The target is the sporulation protein YqfC from Eubacteriales. The site considered here is a surface formed by β-strands and their adjoining loops.

Target sequence: MGQSLKKKMAEVSELPKDVVMGMPVLTMTGQQELCIENYRGMIEYTDSVVRIQTKAGLIKVTGKSLQVAYYTNDEMMIRGQITGIEYQH

Starting design, a helical minibinder of 64 residues: MSKKEQMEELLAQEAEVLRKMREEGDWSDAVHRKQQELFGKMFAVAGYTETREYLSKAYKALAQ

Modelled complex:
């Protein structure tokens, strides 16, 4: 959980926080783990679908046996058999 | 309070957070922080599996 540096840089630089801090960063390990940084909220959570709101849009994660392994202010970790990731328009 | 009572109270607060997000389009930092706080408390009270089951039912009910 070493992601707080982005917050400090945004605060020091006086850039708009949504330019620096609001953009989602997705890191996928295989098809079993997806880390989403800088999310804004979760609006759907089942074992087959997780929907997450971000500055860049609504992200739909589909799969099997999906679980949110942890959920913090800075990041969310989704584990399971991930079969799809898409932005919804 | 019992575990069940704690979860029911937390889920009632989460339902209001979801209403603000879905119906009012409120994605403010305050709403985000409240959701994160509620999830952290639910995970501490009931663990991942039970919390997921409660949330899945609540989200489906609010989406219908």
């Amino acid at each position: 959980m070493g992601q707080s540096l982005k917050k400090k840089m945004a605060e020091v630089s006086e850039l708009p926080k949504d330019v620096v801090m609001g953009m989602p960063v997705l890191t996928m390990t295989g098809q079993q783990e997806l880390c989403i940084e800088n999310y804004r909220g979760m609006i759907e959570y089942t074992d087959s679908v997780v929907r997450i709101q971000t500055k860049a849009g609504l992200i739909k994660v589909t799969g099997k046996s999906l679980q949110v392994a942890y959920y913090t202010n800075d990041e969310m970790m989704i584990r399971g058999q991930i079969t799809g990731i898409e932005y919804q328009h | 309070m019992s575990k069940k009572e704690q979860m029911e109270e937390l889920l009632a607060q989460e339902a209001e957070v979801l209403r603000k997000m879905r119906e009012e389009g409120d994605w403010s930092d305050a709403v985000h922080r409240k959701q994160q706080e509620l999830f952290g408390k639910m995970f501490a009270v009931a663990g991942y599996t039970e919390t997921r089951e409660y949330l899945s039912k609540a989200y489906k009910a609010l989406a219908q």

All structures and effects described here are computed predictions, and none has been verified by measurement. Each variant makes one substitution in the baseline, the best design up to that point, and is compared with it.

## Variant 1: Q35F

Predicted binding after Q35F, in binder helix 2, is weaker. Neither the starting design nor this variant can be placed reliably on the target, so contacts cannot explain the decline. Gln35 stays.

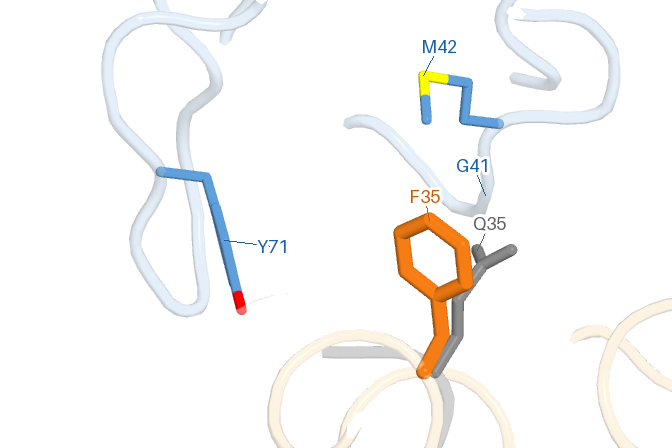
Q35F is shown with the old side chain in gray, the new one in orange, and target Gly41, Met42 and Tyr71 in blue. In every panel, a dashed line is a polar contact in that particular model; the discussion ignores those that don't recur across predictions.

## Variant 2: W27L

With W27L, in a binder loop, modelled affinity is roughly maintained. The leucine rests against target Gln53, but the uncertain starting placement leaves no tryptophan contacts to compare. The substitution is not kept.

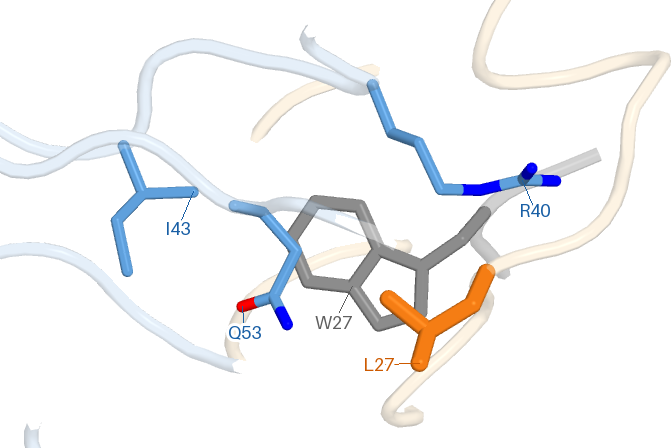
W27L is shown with target Arg40, Ile43 and Gln53.

## Variant 3: W27N

Carrying W27N, the computed complex appears about as stable as the baseline. The asparagine only grazes target Arg40 and Gln53. Aromatic, aliphatic and polar side chains thus fare alike, suggesting that this position does not limit the starting design. Trp27 stays.

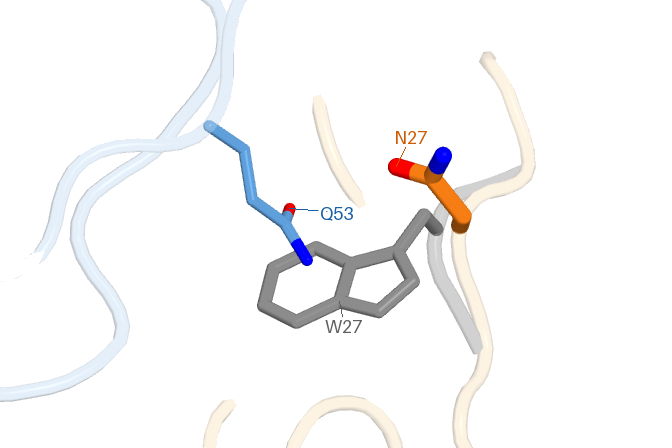
W27N is shown near target Gln53, with the old binder superposed on the new pose.

## Variant 4: Q36V

Predicted binding after Q36V, in helix 2, is far stronger. The previously ill-defined binder now takes a definite position, with its valine against target Tyr71, Thr72 and Asn73. A compact nonpolar side chain probably fits this junction of strand and loop better than a long, polar glutamine. This variant becomes the baseline.

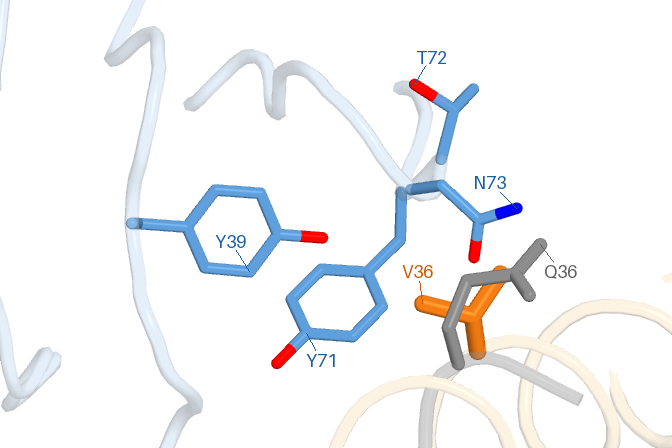
Q36V is shown with target Tyr39, Tyr71, Thr72 and Asn73.

## Variant 5: Y59T

Y59T, in helix 3, leaves expected affinity about the same. The tyrosine lies across target Ile43, Glu44 and Tyr45, whereas threonine reaches only Glu44. The ring's wider coverage appears dispensable, but with nothing gained the baseline keeps Tyr59.

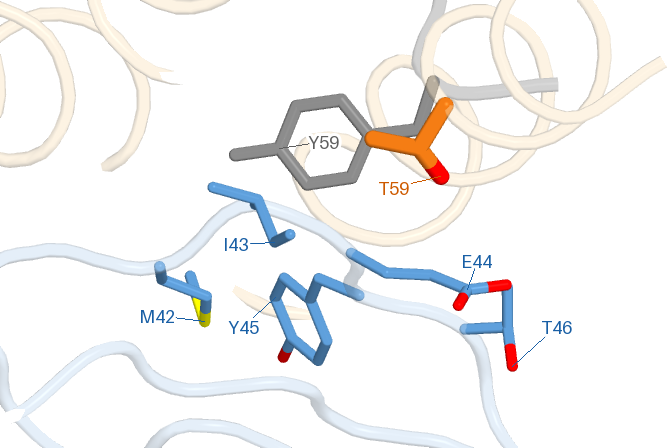
Y59T is shown beside target Met42 through Thr46.

## Variant 6: R52Y

With R52Y in helix 3, the modelled complex appears less stable than the baseline. Both side chains touch target Tyr45 and Asp47, but the hydrogen bond to the target backbone moves from Leu66 to Asp47. Binder Thr49 also loses its hydrogen bond to target Gln67. Arginine's flexible reach may allow both original bonds to form, and Arg52 is retained.

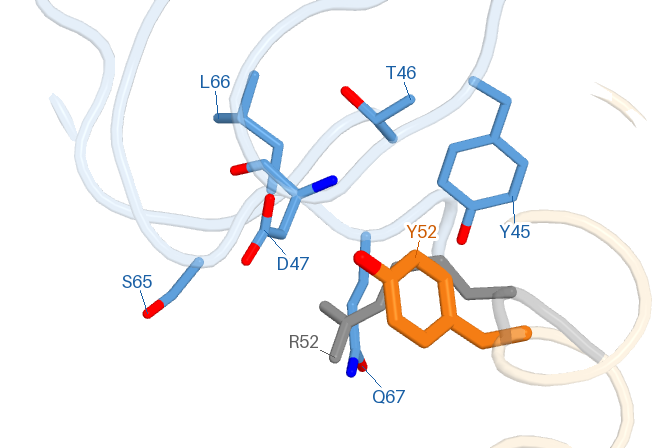
R52Y is shown with target Tyr45, Asp47, Leu66 and Gln67.

## Variant 7: V36I

Binding after V36I is predicted to be far weaker. Isoleucine meets the same target residues as valine, Tyr71, Thr72 and Asn73, so the contacts alone do not explain the loss. The space may be too tight for an extra methylene group. Val36 stays.

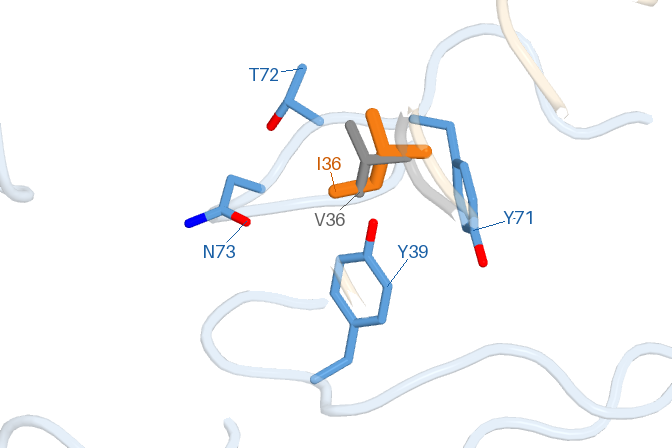
V36I is shown with target Tyr39, Tyr71, Thr72 and Asn73.

## Variant 8: H32Y

H32Y, in helix 2, sharply worsens computed affinity. The histidine sits against target Tyr39 and Arg40 and hydrogen-bonds to the backbones of Arg40 and Asn73. With tyrosine, the binder has no dependable placement. Histidine's two ring nitrogens can plausibly bridge these target segments in a way the larger phenol cannot. His32 is kept.

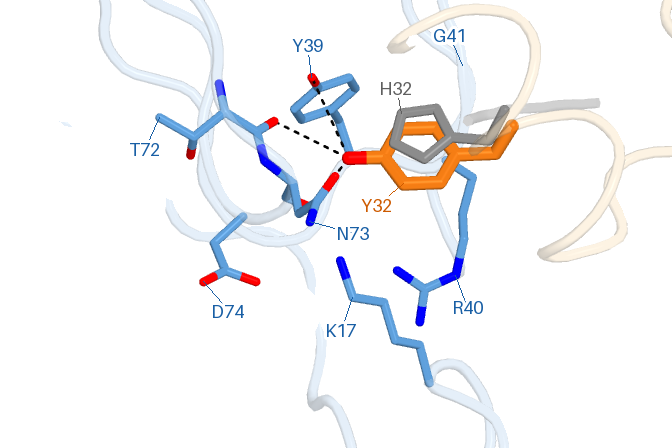
H32Y is shown with target Tyr39, Arg40, Asn73 and their neighbours.

## Variant 9: Y59L

Carrying Y59L, the predicted complex appears less stable than the baseline. Leucine keeps contact with target Glu44 and Tyr45 but loses Ile43, and binder Met21 separates from target Gly41. Since threonine is tolerated, losing the ring is not a sufficient explanation; leucine's shape may instead shift how the binder sits. Tyr59 stays.

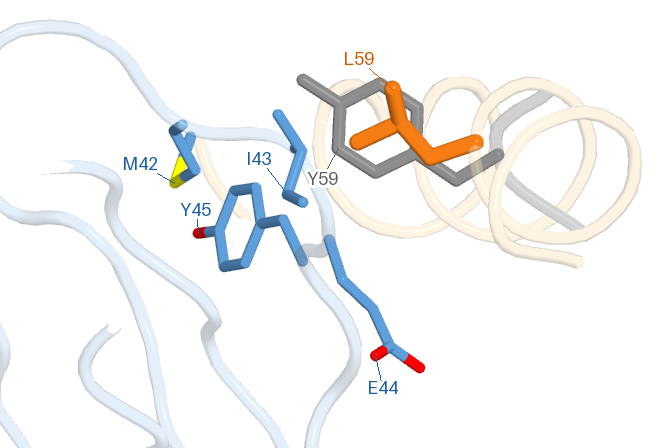
Y59L is shown beside target Met42 through Tyr45.

## Variant 10: V36S

Modelled binding after V36S is far weaker. Serine still touches target Tyr71, Thr72 and Asn73 and adds a hydrogen bond to Asn73. Binder Tyr48 gains contact with target Val68, but binder Thr49 and Arg52 lose their links to target Gln67 and Asp47, respectively. Together with the glutamine and isoleucine results, this suggests that the position needs both valine's size and its nonpolar character. Val36 is retained.

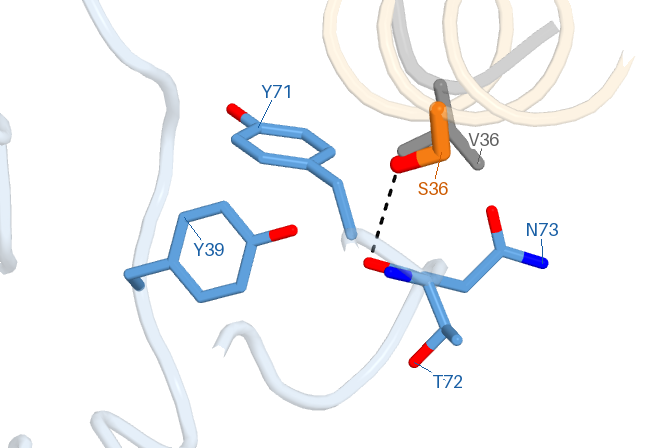
V36S is shown with target Tyr39, Tyr71, Thr72 and Asn73.

## Variant 11: S56D

S56D, in helix 3, worsens expected affinity. Aspartate preserves contact with target Thr46 but gives up serine's hydrogen bond to the backbone of target Tyr45. It also brings a negative charge close to target Asp47, which probably repels it. Binder Phe39 gains contact with target Tyr45, while binder Met21 leaves target Gly41. Ser56 stays.

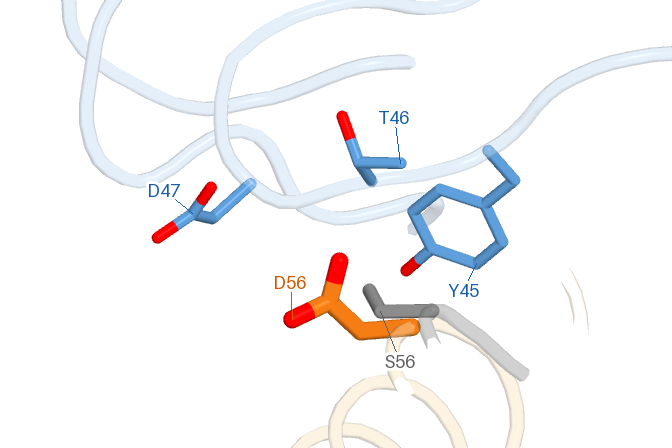
S56D is shown with target Tyr45, Thr46 and Asp47.

## Variant 12: Y48L

With Y48L in helix 3, the computed complex appears more stable than the baseline. Leucine, like tyrosine, lies against target Gln67 and Ala69, and may fit this strand surface more neatly. Binder Phe39 gains target Tyr45 and binder Met21 loses target Gly41, but the same shifts accompany S56D and are unlikely to explain the gain alone. The baseline now carries Q36V and Y48L.

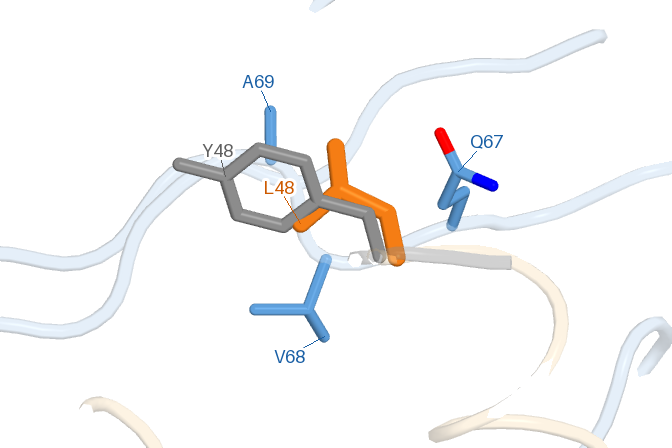
Y48L is shown with target Gln67, Val68 and Ala69.

## Variant 13: L48N

Predicted binding after L48N is far weaker. Whereas leucine covers target Gln67 and Ala69, the asparagine variant cannot be positioned with any certainty. The two side chains are similar in size, so the cost of burying a polar amide is a likely cause. Leu48 stays.

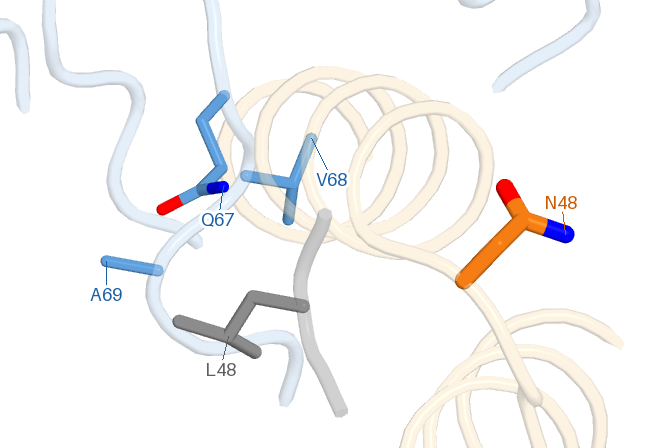
L48N is shown with target Gln67, Val68 and Ala69, with the variant superposed on the earlier design's pose.

## Variant 14: R22S

With R22S, in helix 1, modelled affinity is about maintained. Arginine touches target Ile43 and hydrogen-bonds to its backbone, while serine makes no lasting contact. Binder Met21 and Phe39 also lose target Ile43 and Tyr45, respectively. These interactions seem to contribute little in this design, and the baseline keeps Arg22.

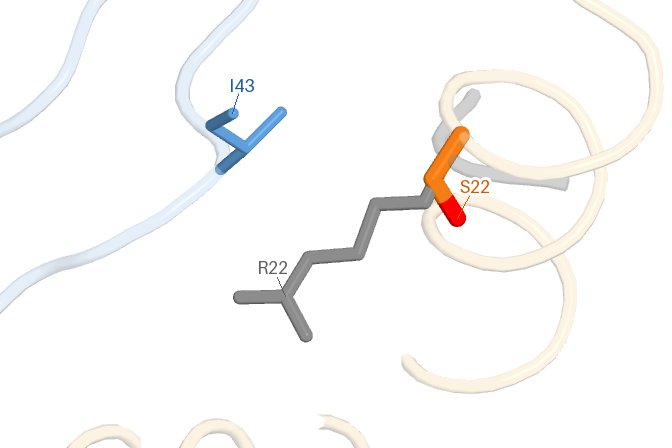
R22S is shown with target Ile43.

## Variant 15: L18Q

Carrying L18Q in helix 1, the predicted complex appears far more stable than the baseline. Leucine's nonpolar contact with target Ile43 gives way to a hydrogen bond from glutamine to the backbone of target Met42. Binder Phe43 gains contact with target Tyr71, while binder Met21 and Arg22 stop packing against target Ile43 and binder Phe39 leaves target Tyr45. The amide probably satisfies an exposed backbone group on the strand, and may also reseat the binder. L18Q joins the baseline.

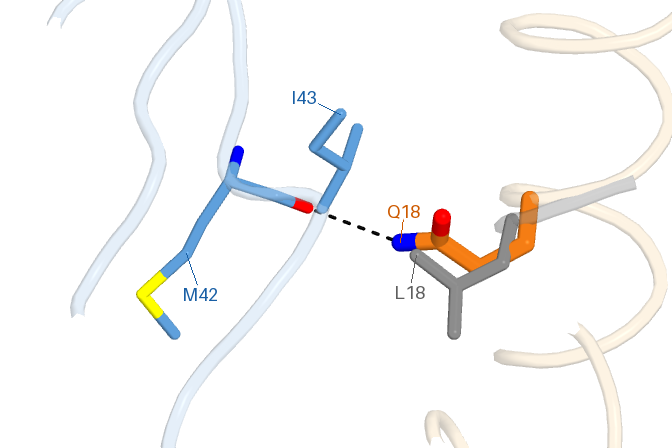
L18Q is shown with target Met42 and Ile43.

## Variant 16: F43Y

Computed binding after F43Y, in helix 2, is weaker. The new tyrosine hydrogen-bonds to the backbone of target Val68 but loses phenylalanine's contact with target Tyr71. The aromatic packing appears to be worth more than the added bond, and Phe43 is retained.

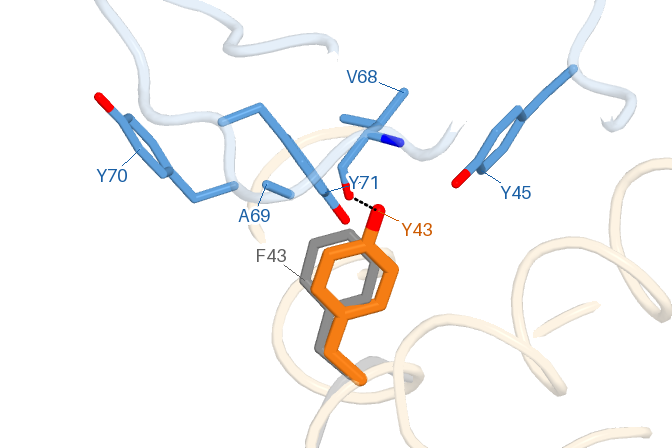
F43Y is shown with target Tyr45 and Val68 through Tyr71.

## Variant 17: F39D

F39D, also in helix 2, greatly worsens predicted affinity. Phenylalanine lies against target Met42 and Tyr71; aspartate keeps only Tyr71, adding a hydrogen bond to it. Binder Gln35 loses both its bond and its packing with that tyrosine, and binder Val36 loses target Asn73. New contacts from binder Arg33 to target Asn73, and from binder Gln35 and Tyr59 to target Met42, do not compensate. A charge in this nonpolar patch probably disturbs the surrounding interface. Phe39 stays.

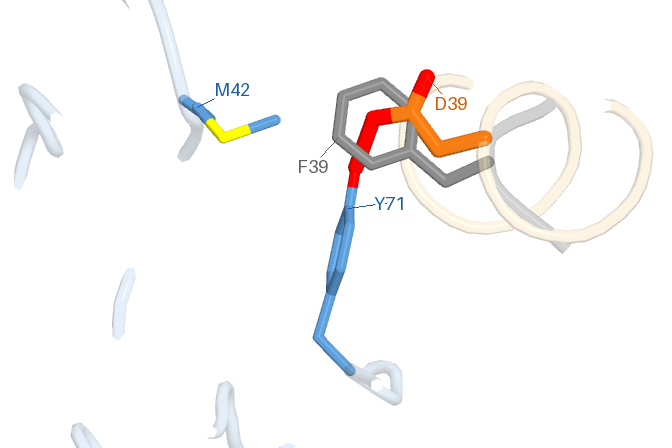
F39D is shown with target Met42 and Tyr71.

## Final design and target preferences

The best design carries L18Q, Q36V and Y48L. It is predicted to bind far better than the start, with a confidently modelled interface.

Final sequence: MSKKEQMEELLAQEAEVQRKMREEGDWSDAVHRKQVELFGKMFAVAGLTETREYLSKAYKALAQ

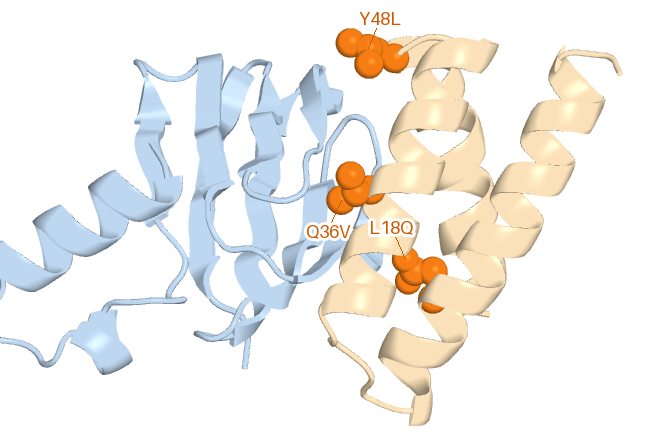
The final complex is shown with the target in pale blue, the binder in pale orange, and the L18Q, Q36V and Y48L side chains as orange spheres.

The predictions favor closely fitted nonpolar side chains along the target segment from Gln67 to Asn73. On the binder, these are valine at position 36, leucine at 48, and phenylalanines at 39 and 43 against target Tyr71. They also favor polar side chains that reach the target backbone: binder Gln18 to Met42, binder His32 to Arg40 and Asn73, and binder Arg52 to Leu66. Binder Gln35 adds hydrogen bonds to target Met42 and Tyr71. Binder positions 22 and 27 appear tolerant in the designs where they are varied, and position 59 accepts threonine but does worse with leucine.

The predictions disfavor a larger or polar residue at binder position 36, tyrosine at 32 or 52, asparagine at 48, and negative charge either at 39 or near target Asp47. An added hydrogen bond is not enough in itself: those formed by V36S, F43Y and F39D all come with weaker predicted binding, apparently because they cost well-fitted nonpolar contact.